Tuning a minibinder against an F420-dependent oxidoreductase

The starting design is a helical minibinder of 80 residues, modelled against a TIGR03667 family PPOX class F420-dependent oxidoreductase from Chloroflexota, or possibly one domain of it. Every structure and binding outcome here is a prediction, with no measured affinity behind it.

Target sequence: MPLLHVYDDRCLQCRWRRDSSEGCGGDRGREDENNCMIDFNSKLGRLAKKHIKSEYFIWLTTVDSTGTPQPRPVWFVWEDDSFLMYSQAKAHKLKHIQRNPQVALHFNTEDDLGEERIIIFSGEAKIDEHCPPAEKNRAYMKKYKSGIARLGATPEQFGNEYSVAVRITPTKLRG

Starting binder: MDRKKKKLKELRVALAESPNFSADEAKRIANSLEKMIDEGTLSEETLEKILRHARQSVEEKDEYFREMIKDSLPTVILMA

This is the structural model for those sequences.
């Protein structure tokens, strides 16, 4: 049961509590209970994890100051049960997130085999000031070092340009 | 004449004119793409896509859509 236990006992215990009649009670923060609600072991959850592992970009939709959704593709890694991306400091998407942290994420609807898949997350985005810079994130560099080179940048140049870490915690999954 | 090198010259102009890129960033991207052309690892089709994105960023007046175009370019280049 190695995965039991990254979460608060309430996330996995929410699942077994339905089976065992124990409630998700107590004075625990409601964010912990919301994080329990995505079952990554369901059919849709496993499909989503497959795409999280295989896809090189995801569409991030933020809400601007007029309430208009603004989509764009972003590079990402999955860590700590969340999406992690790096942004330029003056990007409008950071201003959107700071004003309204509610975001959507979705993959393209066709995989490499031509099969259509619908995988959509609702999530909450925040700036994570404690993440290492991109060039010191091993998973990120493993995934993107060739793309960074194609941009004509060293890892350090990329990290200086894309200096703001954004962490997006998914709260709902649809497909 | 090399069609790719002709398109690369057009791309250098578009990147330099675009509000999306600093002069240093524009030069680095163009130099990297030239190296890929010289090595035979950049198709004309992919170079056309990159040029289209750069030109759109020059023409686009909506700042949020222009940012979306900028955010797309690393992915276009990565997926080349």
């Amino acid at each position: 049961m190695p995965l039991l236990h990254v979460y608060d006992d309430r996330c996995l215990q929410c699942r077994w509590r339905r089976d065992s009649s124990e409630g998700c009670g107590g004075d625990r923060g409601r964010e912990d209970e919301n994080n329990c609600m995505i079952d990554f072991n369901s059919k849709l959850g496993r499909l989503a994890k497959k795409h999280i592992k295989s896809e090189y970009f995801i569409w991030l939709t933020t809400v601007d100051s007029t309430g208009t959704p603004q989509p764009r593709p972003v590079w990402f890694v999955w860590e700590d049960d969340s999406f992690l991306m790096y942004s330029q400091a003056k990007a409008h998407k950071l201003k959107h997130i700071q004003r309204n942290p509610q975001v959507a994420l979705h993959f393209n609807t066709e995989d490499d085999l031509g099969e259509e898949r619908i995988i959509i997350f609702s999530g909450e985005a925040k700036i994570d000031e404690h993440c290492p810079p991109a060039e010191k994130n091993r998973a990120y560099m493993k995934k993107y070092k060739s793309g960074i080179a194609r941009l004509g940048a060293t890892p350090e140049q990329f990290g200086n340009e894309y200096s703001v870490a954004v962490r997006i915690t998914p709260t709902k999954l649809r497909g | 004449m090399d069609r790719k090198k002709k398109k690369l010259k057009e791309l250098r102009v578009a990147l330099a004119e675009s509000p999306n890129f600093s002069a240093d960033e524009a030069k680095r991207i163009a130099n990297s793409l030239e190296k890929m052309i010289d090595e035979g690892t950049l198709s004309e089709e992919t170079l056309e896509k990159i040029l289209r994105h750069a030109r759109q960023s020059v023409e686009e007046k909506d700042e949020y859509f222009r940012e979306m175009i900028k955010d797309s370019l690393p992915t276009v280049i990565l997926m080349a």

The binder's second helix lies against the target's Ala149 to Gly152. Its fourth helix runs from the target's His92 and Lys93, past Arg72 and Pro73, to a largely aromatic patch around Tyr56, Phe57 and Trp75. Each mutant is made from, and compared with, the best design so far, called the incumbent. Mutations always refer to the binder.

Problem. Met68 rests against the target's Arg72. What does Met68Ser do?

Solution. Predicted affinity hardly moves, and the incumbent stays. The serine hydrogen bonds to the backbone of the target's Pro71, perhaps making up for the lost packing.

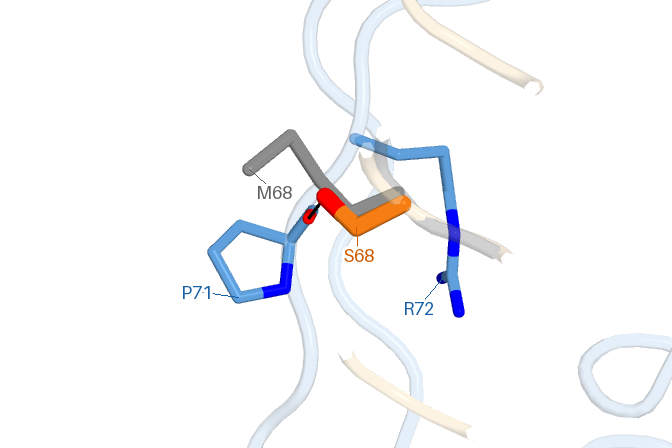
Met68Ser beside the target's Pro71 and Arg72, with the old side chain gray, the new one orange and target residues blue. Throughout, dashed lines are the polar contacts of just the one model drawn; the text goes by what most predictions agree on, which may be fewer bonds.

Problem. Ser32 hydrogen bonds to the backbone of the target's Ala149 and Arg150, while Ser72 touches its Pro73. How do Ser32Asp and Ser72Met fare together?

Solution. This mutant is expected to be a much weaker binder and is dropped. It has no reliable modelled placement, so its contacts cannot be read. Aspartate normally cannot donate a hydrogen bond as serine does, and methionine needs more room, but either could be responsible.

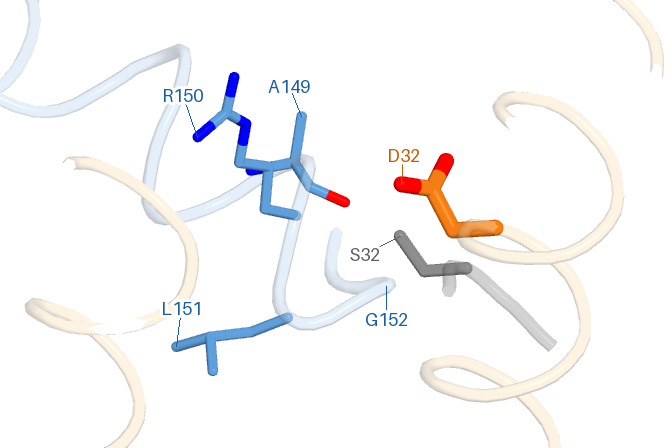
Ser32Asp near the target's Ala149 to Gly152.

Problem. Met79 only grazes the target's Tyr56, Phe57 and Arg150. What follows from Met79Leu?

Solution. Expected binding is about the same, so methionine stays. Leucine settles against Phe57 and the binder's Ile77 meets the target's Leu151, but this extra packing apparently adds little.

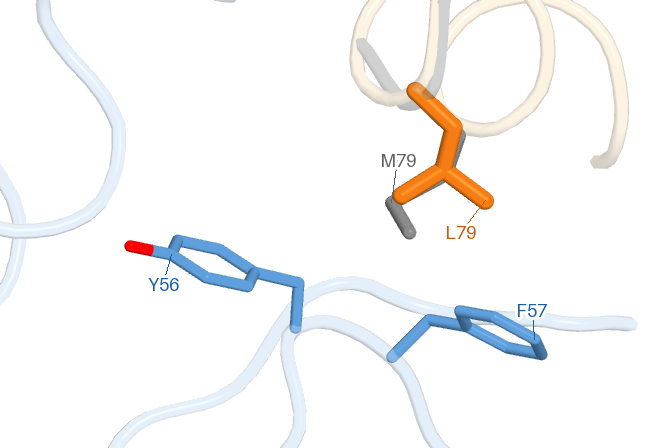
Met79Leu with the target's Tyr56 and Phe57.

Problem. Ser32Tyr exchanges the hydroxyl that bonds to the target's backbone for one carried on a ring. What happens?

Solution. The mutation is expected to reduce affinity sharply and is discarded. Tyrosine lies against the target's Ala149, Arg150 and Gly152, and the binder's Leu73 reaches its Leu151, but the backbone hydrogen bonds vanish. This close approach probably needs a small donor, which would also fit the Ser32Asp pair.

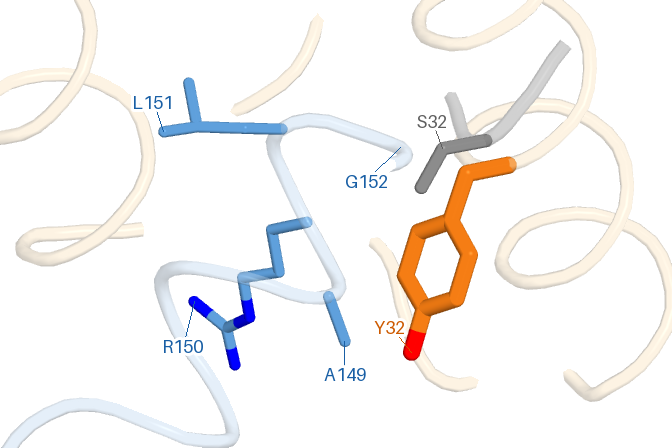
Ser32Tyr alongside the target's Ala149 to Gly152.

Problem. Ala80, at the binder's tip, just brushes the target's Arg150. What about Ala80Trp?

Solution. A weaker binder is expected, and alanine remains. Tryptophan gains no real hold on Arg150, while the binder's Thr75 loses its hydrogen bond to the target's Trp75. The bulk may unsettle the neighboring helix end.

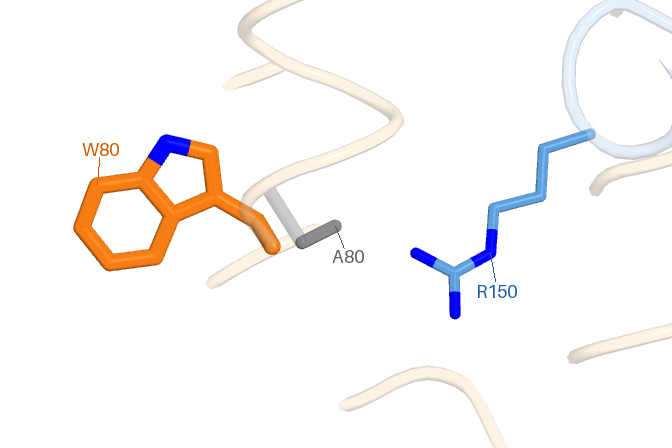
Ala80Trp near the target's Arg150.

Problem. Arg28 touches the target's Gly152, and the binder's Tyr64 lies against the target's Asp64, Gln70, His92 and His96. What do Arg28Val and Tyr64Ser do together?

Solution. They are expected to reduce affinity greatly and are not kept. The complex is too uncertain to interpret. Both side chains shrink, possibly loosening both contacting helices, but their effects cannot be separated.

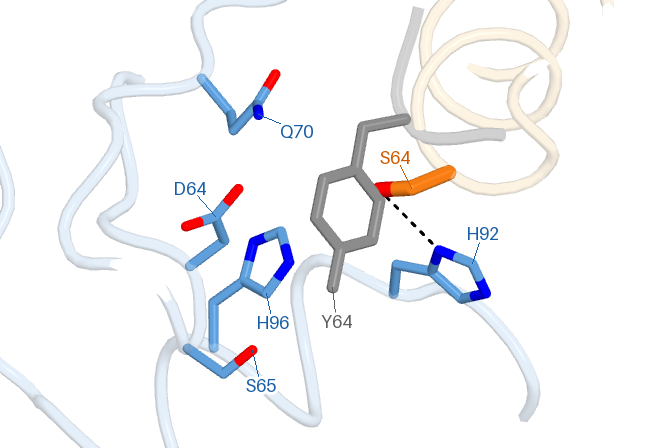
Tyr64Ser among the target's Asp64, Ser65, Gln70, His92 and His96.

Problem. Pro74, within the fourth helix, contacts the target's Trp75 and Leu151. How does Pro74Phe compare?

Solution. The mutant is expected to be a much stronger binder and becomes the incumbent. Phenylalanine leaves Trp75 and contacts Leu151 and the target's Tyr162. It probably covers this hydrophobic surface better, and it restores a backbone NH to the helix.

Other contacts shift too. The binder's Glu67 gains a salt bridge to the target's Lys93, Ile77 meets Leu151, and Met79 meets Tyr56. The binder's Asp71 loses its salt bridge to the target's Arg72, while Ser72 parts from Pro73, and Tyr64 from Asp64.

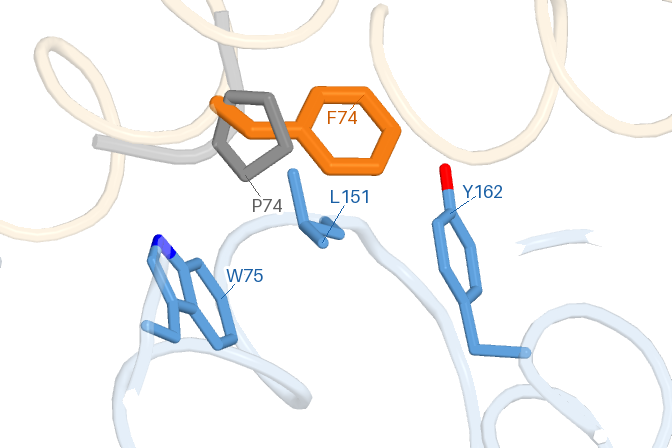
Pro74Phe with the target's Trp75, Leu151 and Tyr162.

Problem. In the incumbent, Glu63 touches and hydrogen bonds to the target's His92. What is the effect of Glu63Pro?

Solution. No real change in affinity is predicted, and glutamate stays. Proline still touches His92, and the binder's Tyr64 regains the target's Asp64. The hydrogen bond seems dispensable.

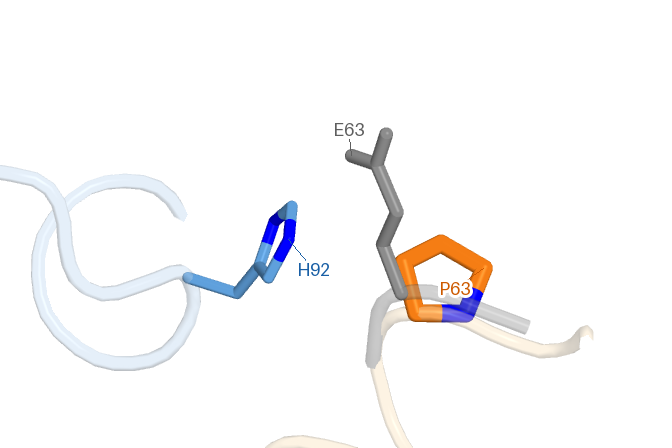
Glu63Pro beside the target's His92.

Problem. Leu78 nestles against the target's Tyr56, Trp75 and Tyr144, and its backbone hydrogen bonds to Arg150. What comes of Leu78Met?

Solution. The mutant is expected to bind about equally well and is not adopted. Methionine keeps those contacts and adds the target's Gly147, while the binder's Thr75 bonds to Trp75 again. Either hydrophobic chain seems to suit this aromatic patch.

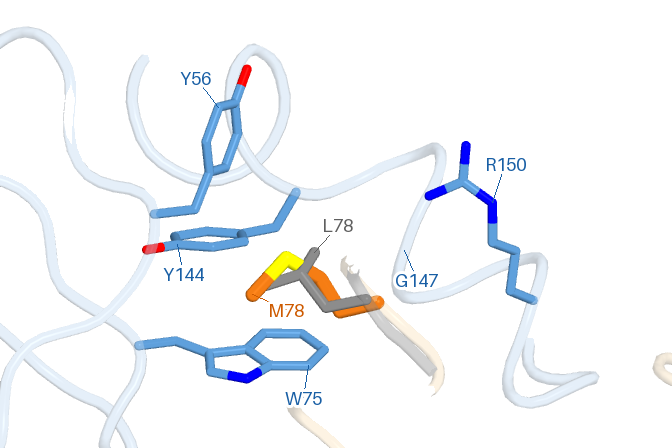
Leu78Met among the target's Tyr56, Trp75, Tyr144, Gly147 and Arg150.

Problem. Glu25 sits near the target's Glu161, which is also negative. How does Glu25Gln fare?

Solution. Expected affinity is essentially unchanged, so the incumbent holds. Glutamine touches Glu161 and hydrogen bonds to it. Water may already screen the original repulsion, leaving little to gain.

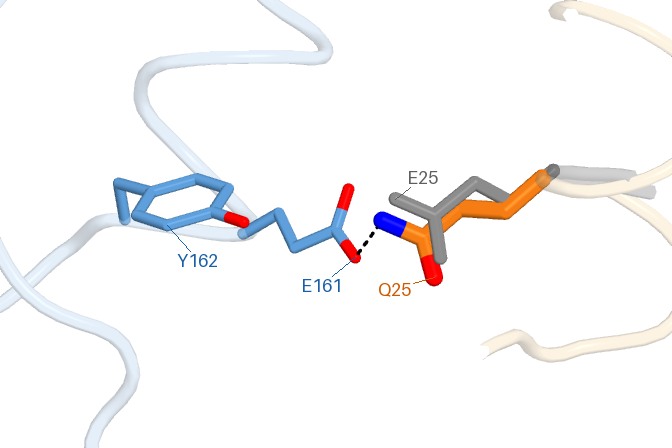
Glu25Gln near the target's Glu161 and Tyr162.

Problem. Glu63 bonds to the target's His92, and Tyr64 now rests on His92 and His96. What happens with Glu63Asp and Tyr64Asp together?

Solution. The pair is expected to enhance affinity, giving a new incumbent. Asp63 touches His92 without the hydrogen bond. The binder's Asp64 contacts the target's Gln70 and hydrogen bonds to His96, despite lying near the target's own Asp64. A carboxylate may suit the histidines, but this mutant cannot assign the credit.

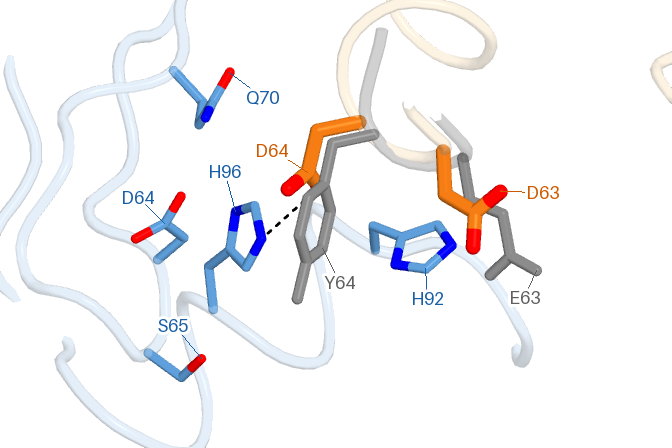
Tyr64Asp and Glu63Asp near the target's Asp64, Gln70, His92 and His96.

Problem. Phe74 contacts the target's Leu151 and Tyr162. With both new aspartates present, what does Phe74Pro do?

Solution. A far weaker binder is expected, so phenylalanine stays. Proline returns to the target's Trp75 and abandons Tyr162, and the binder's Glu67 loses its salt bridge to Lys93. The binder's Asp71, Ser72 and Thr75 recover their original interactions with Arg72, Pro73 and Trp75, evidently without compensating. Phenylalanine's predicted advantage thus holds in both backgrounds.

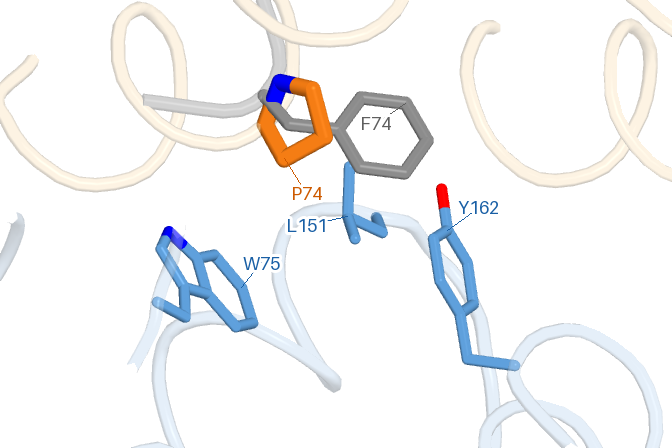
Phe74Pro with the target's Trp75, Leu151 and Tyr162.

Problem. Met68 and Asp71 both touch the target's Arg72, and Asp71 forms a salt bridge with its Lys93. What about Met68Trp with Asp71Tyr?

Solution. Together they are expected to reduce affinity substantially and are set aside. Tryptophan contacts the target's Trp59 and Arg72. Tyrosine touches its Pro73 and Tyr162 and offers Lys93 only a hydrogen bond. Losing the charge pair may be costly, though crowding by either ring is also plausible.

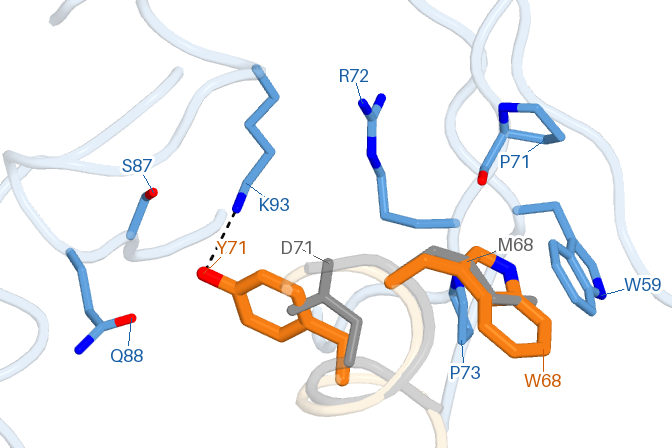
Asp71Tyr and Met68Trp near the target's Trp59, Arg72, Pro73 and Lys93.

Problem. Ile77 leans on the target's Arg150 and Leu151. What results from Ile77Val?

Solution. Predicted binding stays level, and isoleucine is retained. Valine reaches the same partners, suggesting that the extra carbon contributes little.

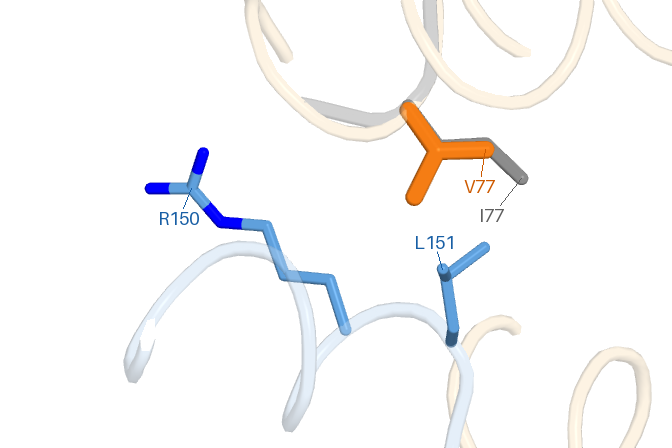
Ile77Val against the target's Arg150 and Leu151.

Problem. Arg55, in the third helix, has no lasting contact with the target, while Asp63 touches its His92. How do Arg55Lys and Asp63Glu compare?

Solution. They are expected to leave affinity much as it is, and neither is kept. Lysine likewise makes no lasting contact. Glutamate restores the hydrogen bond to His92, which the binder's Asp64 now also touches. Position 63 again looks tolerant, suggesting that Tyr64Asp supplied the earlier gain.

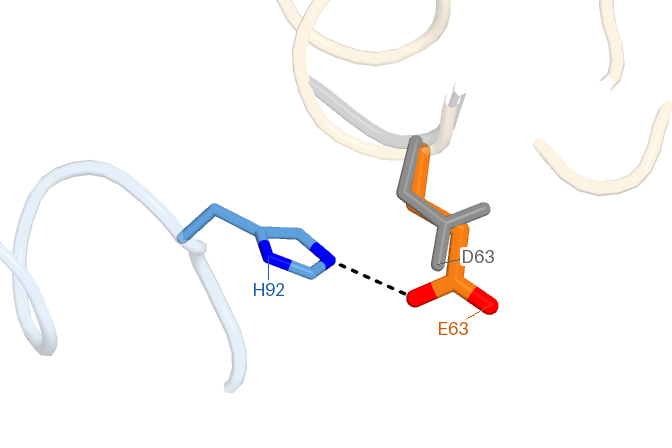
Asp63Glu beside the target's His92.

Problem. Met68 still lies against the target's positively charged Arg72. What does Met68Arg do?

Solution. An equally good binder, more or less, is expected, and the incumbent stands. Arginine touches Arg72 and hydrogen bonds to the target's Gln70. The binder's Asp71 regains its salt bridge to Arg72, and the binder's Asp64 trades Gln70 for His92. The new bonds may offset the repulsion between the arginines.

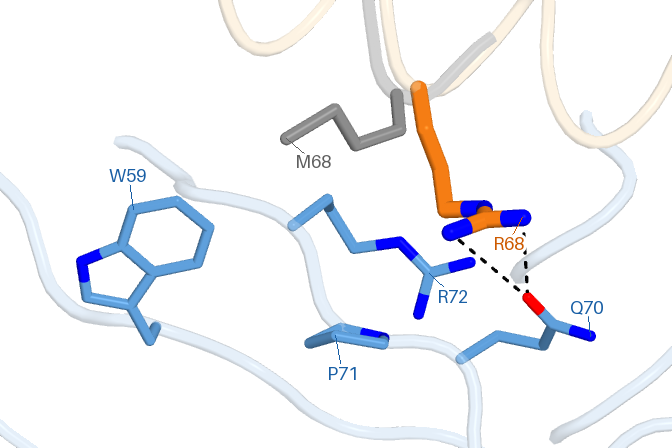
Met68Arg among the target's Trp59, Gln70, Pro71 and Arg72.

The best design overall carries Glu63Asp, Tyr64Asp and Pro74Phe. It is expected to be a much stronger binder than the starting design, and its interface is modelled with confidence.

Final binder: MDRKKKKLKELRVALAESPNFSADEAKRIANSLEKMIDEGTLSEETLEKILRHARQSVEEKDDDFREMIKDSLFTVILMA

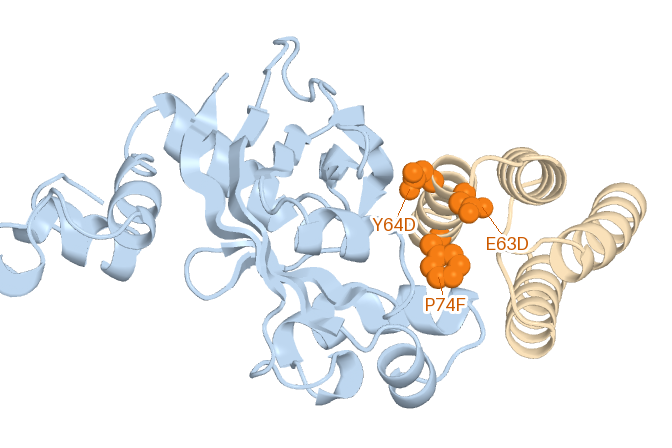
The final complex, with the target pale blue, the binder pale orange and side chains that differ from the start as orange spheres.

What does this target want? The predictions most clearly favor phenylalanine over proline at binder position 74, against the target's Leu151 and Tyr162, and a small hydrogen bond donor at 32, facing the backbone of Ala149 and Arg150. With less certainty, they favor aspartate at 64 beside the target's His96. The best design also holds the target's Lys93 with acidic Glu67 and Asp71, and meets its Leu151 and aromatic patch with hydrophobic residues at 77 to 79, where conservative swaps are tolerated.

Binder positions 25, 63 and 68 accept varied chemistry without predicted gain. The predictions argue against bulky rings at 32 and 80, and against the pairs Ser32Asp with Ser72Met, Arg28Val with Tyr64Ser, and Met68Trp with Asp71Tyr, whose individual effects remain unresolved.